Mutating a minibinder against a bacterial transposase

An exposed isoleucine stands out at this site on the target, a bacterial IS116/IS110/IS902 transposase C-terminal domain-containing protein. The starting design, a helical minibinder of 71 residues, gathers around it. All structures and outcomes here are computational estimates, and none has been measured.

Target sequence: MANNHDPVSYALLQTIHGVGKILALIILYEIENIRRFASVQDFVSYSRLVKCAKESNGKKCGSGGSKIGNAHLKWAFSEAAVFFLNGNEPAKKYLDRLTKKHGKSKALSILAHKLGRAVYFMLKNKEAFDQNKFLNL

Starting binder: QSDDELVEKVKKNPKKYKKLKKEAKILAKVDPEIQKKVEEMAGKDEELQIIVAMMRVAQKQGISFEEYLAQ

Structure prediction before any mutation:
């Protein structure tokens, strides 16, 4: 009902390469209102895009993100990461560098997390996606 | 336009609707609850209405949307 009445956010999401109408609607439905997230960290935690494993310290967070938050948003950003690479050579080069360092699965997770951060600021600031800024080009 | 007429538009001009079929494949991967919600949110958007029409035709045929799109 109220979920499809934000045409600005709907249009902004579609400025991301690879994000079309269906994925944008799914993301907007699950977000509802971006301003309900006080910080980008709250948003990426809700979207299950971070793991609090703290590998550098050897400590593990609890099950944060795997049972709490929104599995549909995690799926949506994972799909967005895959679609972002199609026909997008700068993005492929970025992913290749991550893959050499972390392996393919973790590299895609890092890309999905980065897209989630971008979406938070895009919707909060009402700004279109800027791929050159996103990839440091 | 009926669901059958909208689906026929895609069959008549497959190049025009190539991106639309990619969008439909995304919708086919999600749970039926989300599919129904996207249908409710489609509004008057012509491309979304065509995707919704495809989904309804698949339902009438008794097959999953994923099976319908694989034809």
């Amino acid at each position: 009902m109220a979920n499809n009445h934000d045409p600005v956010s709907y249009a902004l999401l579609q400025t991301i390469h690879g994000v079309g109408k269906i994925l944008a609607l799914i993301i907007l439905y699950e977000i509802e209102n971006i301003r309900r997230f006080a910080s980008v960290q709250d948003f990426v935690s809700y979207s299950r895009l971070v793991k609090c494993a703290k590998e550098s310290n050897g400590k593990k967070c609890g099950s944060g993100g795997s049972k709490i938050g929104n599995a549909h948003l995690k799926w949506a950003f994972s799909e967005a990461a895959v679609f972002f690479l199609n026909g997008n050579e700068p993005a492929k080069k970025y992913l290749d560098r991550l893959t050499k360092k972390h392996g393919k699965s973790k590299a895609l997770s890092i890309l999905a997390h980065k897209l989630g951060r971008a979406v938070y600021f895009m919707l909060k600031n009402k700004e279109a996606f800027d791929q050159n800024k996103f990839l440091n080009l | 336009q009926s669901d059958d007429e909208l689906v026929e538009k895609v069959k008549k001009n497959p190049k025009k609707y190539k991106k639309l079929k990619k969008e439909a494949k995304i919708l086919a991967k999600v749970d039926p609850e989300i599919q129904k919600k996207v249908e409710e949110m489609a509004g008057k958007d012509e491309e979304l209405q065509i995707i919704v029409a495809m989904m309804r035709v698949a339902q009438k045929q008794g097959i999953s949307f994923e099976e319908y799109l694989a034809q």

That isoleucine, target Ile22, lies against binder Glu23, Ile26, Leu27, Leu48 and Ile51. Beside it, target Lys21 pairs with binder Asp45 and Glu47. Every mutation below is in the binder and is made on the running best, initially the starting design.

1. What happens with Gly43 to Leu, Asp45 to Gln and Ile51 to Tyr? Prediction: the mutant is far less likely to bind, and no reliable placement emerges. Gln lacks the charge that Asp45 offers target Lys21, and Tyr may crowd target Ile22. Gly43 has no lasting target contact but may help its loop turn.

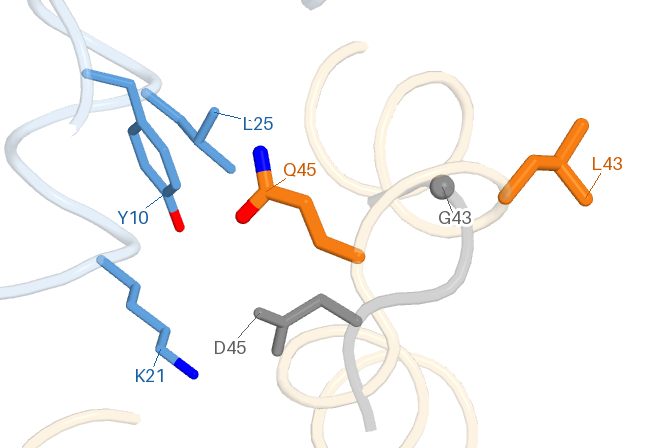
Asp45 to Gln and Gly43 to Leu, overlaid on the earlier pose near target Tyr10, Lys21 and Leu25, with old side chains gray, new ones orange and target residues blue. Each close-up shows one of several predicted models, with close polar atoms joined by dashes; the text follows the consensus of the predictions, so the two can differ.

2. How do Glu23 to Ser, Leu27 to Asn and Ile34 to Pro fare? Prediction: they are very harmful, leaving the binder's position uncertain. Ser may be too short for Glu23's hydrogen bonds to the backbone of target Lys21 and Ile22. Asn is a polar partner for target Ile22, and Pro could disturb helix 3 where Ile34 meets target His72.

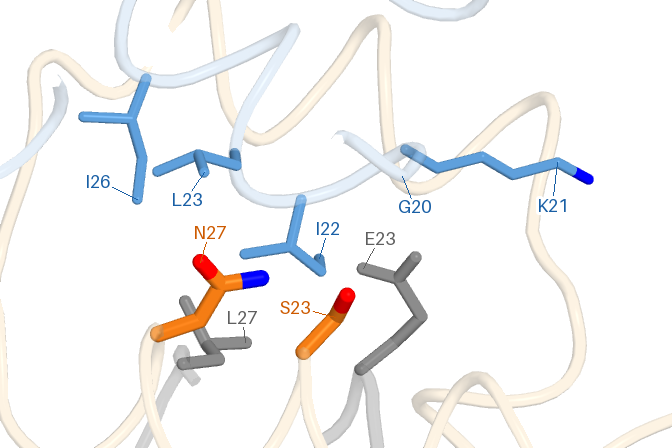
Glu23 to Ser and Leu27 to Asn, overlaid on the earlier pose near target Gly20, Lys21 and Ile22.

3. What about Glu23 to Asp, Leu27 to Phe and Gly43 to Ser? Prediction: the set is computed to be strongly unfavorable. Asp keeps the backbone hydrogen bond to target Lys21 but loses the one to target Ile22, perhaps through shorter reach. Phe still meets that isoleucine, and Ser makes no stable contact. Elsewhere, binder Lys22 gains a hydrogen bond to the backbone of target Gly18, while binder Met41 leaves target Tyr29.

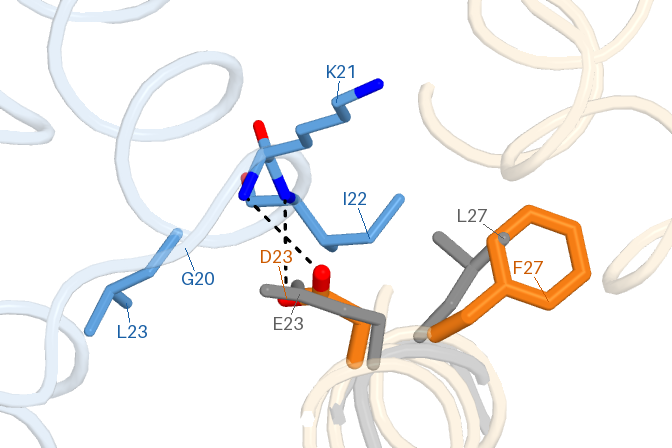
Glu23 to Asp and Leu27 to Phe beside target Gly20, Lys21, Ile22 and Leu23.

4. What does binder Lys21 to Leu do? Prediction: it greatly diminishes modelled binding, and the binder cannot be placed with confidence. This helix 2 lysine has no consistent target partner, so contacts do not explain the result.

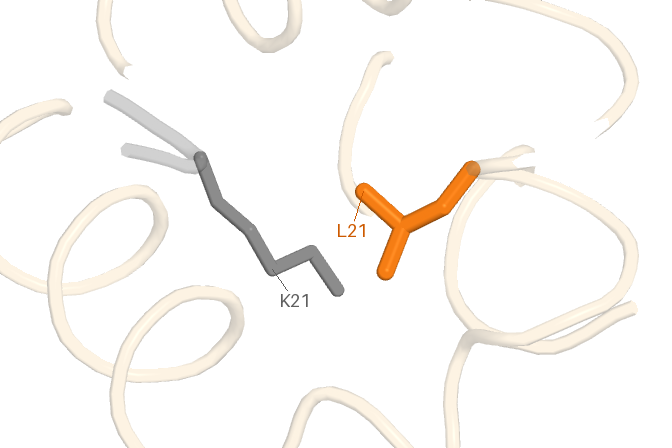
Binder Lys21 to Leu, overlaid on the earlier pose, with no target residue close enough to draw.

5. What follows from Glu23 to His, Ile34 to Phe and Glu47 to Asp? Prediction: the combination is harmful, and the binder sits differently. His loses Glu23's hold on the target backbone, and Asp loses the salt bridge to target Lys21. Position 34 trades target His72 for target Leu25 and Tyr29, which apparently does not compensate.

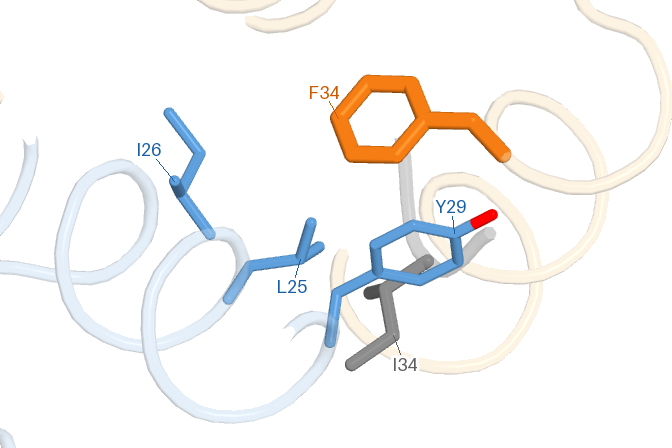
Ile34 to Phe near target Leu25, Ile26 and Tyr29, with the old binder overlaid on the new pose.

6. How does Ile34 to Leu fare? Prediction: it is helpful, and the mutant becomes the running best. Leu keeps the contact with target His72 and adds target Ile26 and Tyr29. Branching farther from the backbone probably lets a side chain of the same size fit this patch better.

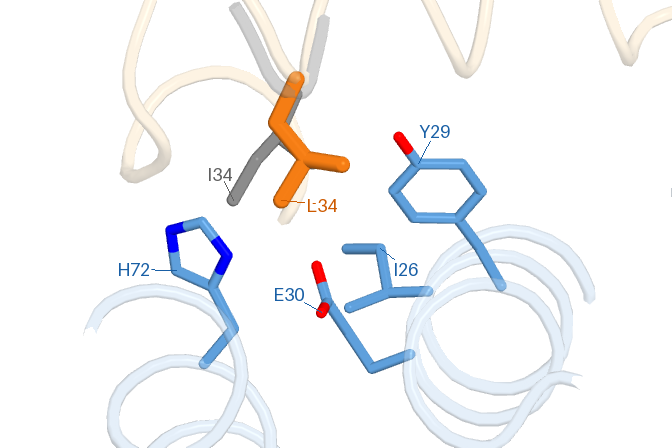
Ile34 to Leu among target Ile26, Tyr29, Glu30 and His72.

7. What about Val30 to Phe? Prediction: this mutant is much less likely to bind, by the model. The loop valine rests against target Trp75, and with Phe no dependable arrangement is found. The larger ring may be hard to accommodate among its present neighbors.

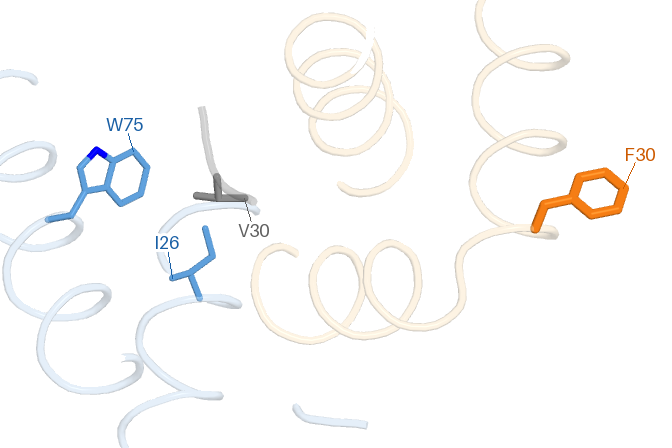
Val30 to Phe, overlaid on the earlier pose near target Ile26 and Trp75.

8. What does Lys22 to Arg do? Prediction: it is expected to boost binding, and it joins Leu34 in the running best. Both side chains are positive and only graze target Asn86 from helix 2, so the contacts leave the gain unexplained.

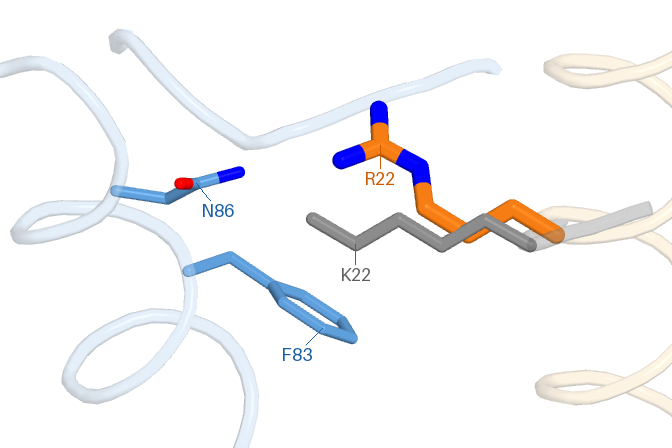
Lys22 to Arg near target Phe83 and Asn86.

9. What happens with Glu23 to Lys, Ile26 to Leu and Asp45 to Asn? Prediction: they are highly unfavorable, and no convincing complex results. Lys cannot accept hydrogen bonds from the target backbone as Glu can, and Asn removes a charge facing target Lys21. Leu reshapes a side chain that touches target Ile22, Leu23 and Phe83. Any of these could contribute.

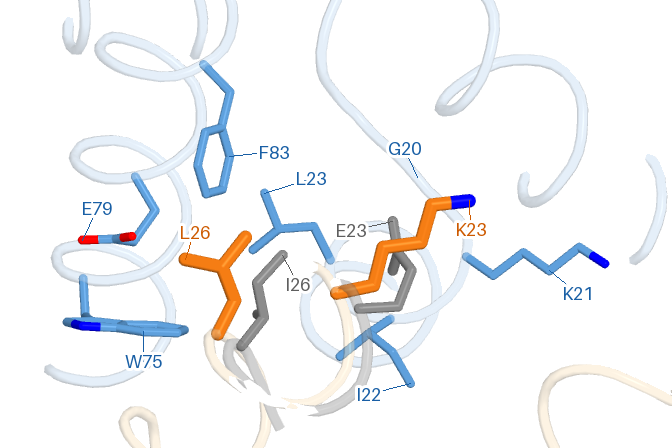
Ile26 to Leu and Glu23 to Lys, overlaid on the earlier pose near target Lys21, Ile22, Leu23 and Phe83.

10. How do Lys37 to Arg, Asp45 to Glu and Ile51 to Met fare? Prediction: computed binding drops sharply. Arg adds a hydrogen bond to target Tyr29, Glu keeps the salt bridge to target Lys21, and Met still touches target Ile22. However, the binder shifts: its Glu23 and Leu27 stop packing against target Ile22, and its Leu34 leaves target Ile26. The longer side chains may push it out of register.

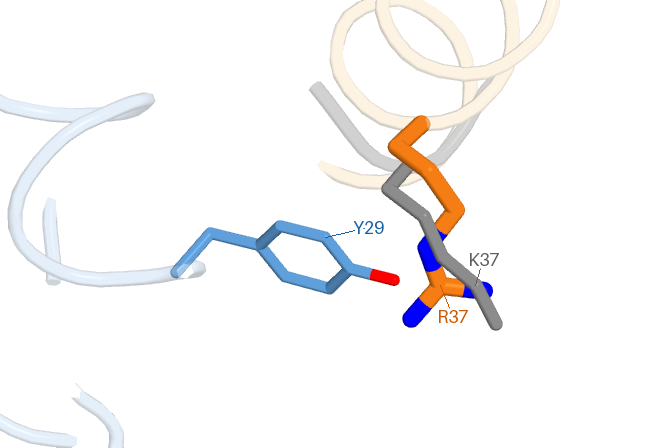
Lys37 to Arg beside target Tyr29.

11. What follows from Asp31 to Thr, Lys37 to Glu and Ile51 to Asn? Prediction: together they are very harmful. Thr touches target His72 but lacks the loop aspartate's hydrogen bond to it. Glu stays against target Tyr29 with the charge reversed, and Asn sets a polar amide against target Ile22. The partners persist, but the chemistry probably suits them less.

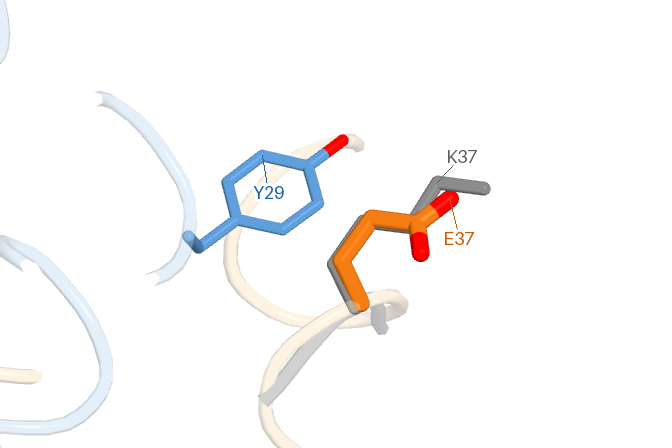
Lys37 to Glu beside target Tyr29.

12. What about Ile26 to Arg, Leu34 to Met and Ile50 to Val? Prediction: the mutant is far less likely to bind. Arg keeps target Phe83 and forms a salt bridge with target Glu79, but gives up target Ile22 and Leu23. Met loses target Tyr29, while position 50 stays off the interface. Despite new contacts from binder Leu20, Arg22 and Glu23, other packing against target Ile22, Leu25 and Trp75 disappears. The nonpolar losses may outweigh the gains.

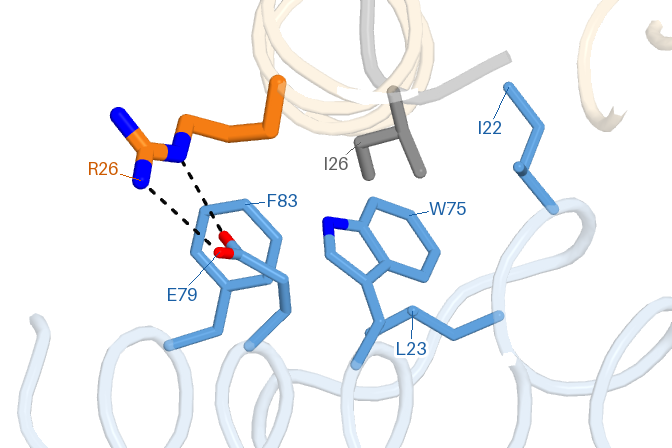
Binder Ile26 to Arg near target Ile22, Leu23, Glu79 and Phe83.

13. What does Leu34 to Met do alone? Prediction: it is harmless, with about the same result, and the running best keeps Leu. Flexible Met retains target Ile26, Tyr29 and His72 and also reaches target Glu30. Met by itself therefore does not account for the previous mutant's decline.

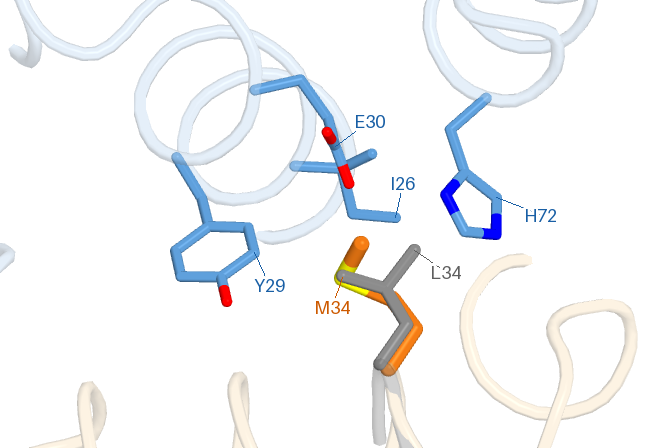
Leu34 to Met among target Ile26, Tyr29, Glu30 and His72.

14. What happens with Lys19 to Arg, Val30 to Phe and Leu34 to Met? Prediction: the set is computed to be favorable, and all three enter the running best. Where Val touches only target Trp75, Phe also reaches target Ile26, His72 and Ala76. Met again adds target Glu30, and position 19 has no regular partner before or after. Binder Arg22, Lys29 and Val38 gain contacts with target Phe83, Glu79 and Ile26, respectively. The contrast with mutant 7 suggests that Phe depends on context. Met34 may make room for it, but Arg19 and Arg22 also differ, so the cause is not isolated.

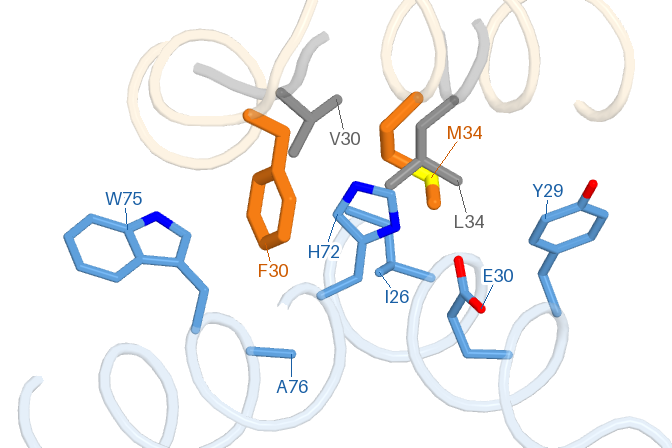
Leu34 to Met and Val30 to Phe among target Ile26, Tyr29, His72, Trp75 and Ala76.

15. How do Glu23 to Tyr, Glu47 to Asp and Leu48 to Met fare? Prediction: they severely diminish modelled binding, and the binder's placement becomes unclear. Bulky Tyr is unlikely to reproduce Glu23's hydrogen bonds, and Asp may fall short of target Lys21. Met replaces a leucine lying against target Lys21 and Leu25.

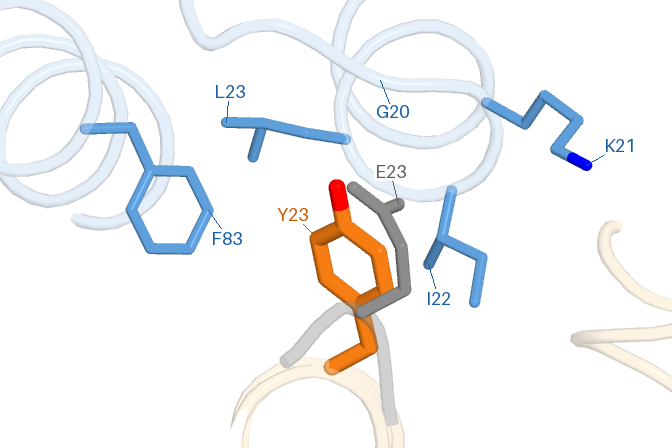
Glu23 to Tyr near target Gly20, Lys21 and Ile22.

16. What does Lys37 to Ser do? Prediction: it is strongly unfavorable. Lys lies against target Tyr29 from helix 3, whereas Ser only brushes target Leu25, and binder Val38 loses target Ile26. Ser is probably too short to cover the tyrosine ring.

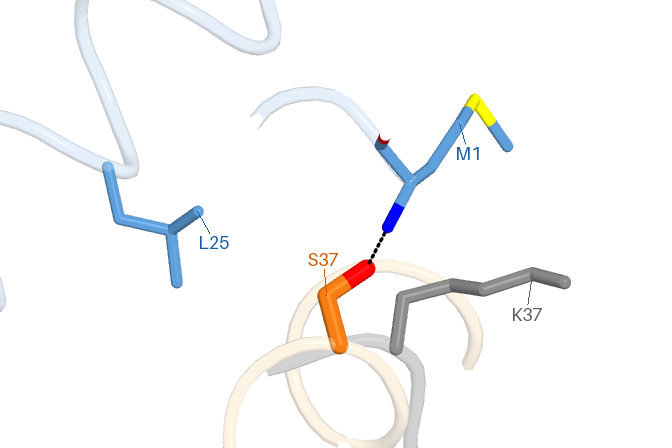
Lys37 to Ser near target Met1 and Leu25, with the old binder overlaid on the new pose.

The best design overall is mutant 14, which differs from the start by Lys19 to Arg, Lys22 to Arg, Val30 to Phe and Ile34 to Met. It is predicted to be far more likely to bind, with a confidently modelled interface.

Final binder: QSDDELVEKVKKNPKKYKRLKREAKILAKFDPEMQKKVEEMAGKDEELQIIVAMMRVAQKQGISFEEYLAQ

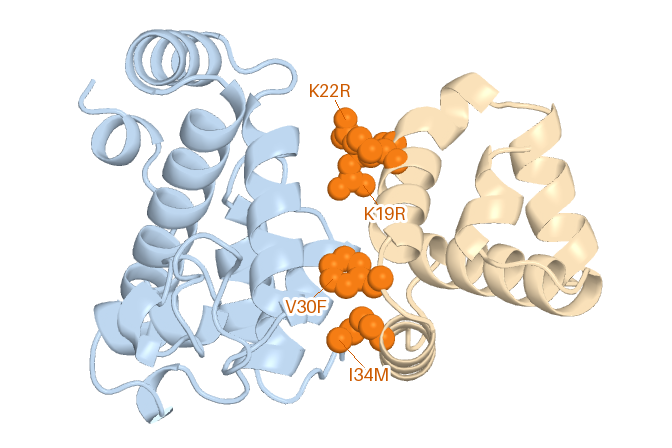
The whole final complex, with the target pale blue, the binder pale orange and side chains that differ from the start as orange spheres.

What does this target want from a binder? The predictions favor nonpolar cover for target Ile22, Leu23 and Leu25, supplied by binder Ile26, Leu27, Met41, Leu48 and Ile51. They also favor keeping the binder's acidic anchors: Glu23 at the target backbone, Asp45 and Glu47 at target Lys21, and Asp31 at target His72. These anchors change only in combined mutants, so their individual importance is inferred.

Around target Ile26, Tyr29 and His72, the model prefers Leu or Met at binder position 34 and the long Lys at 37. It favors Arg at binder position 22, and Phe at 30 only when Met34, Arg19 and Arg22 accompany it. The predictions argue against shortening binder Lys37, replacing binder Glu23, putting polar groups in place of the nonpolar cover on target Ile22, or lengthening several interface side chains at once. They also favor retaining binder Lys21, even though it lies outside the interface.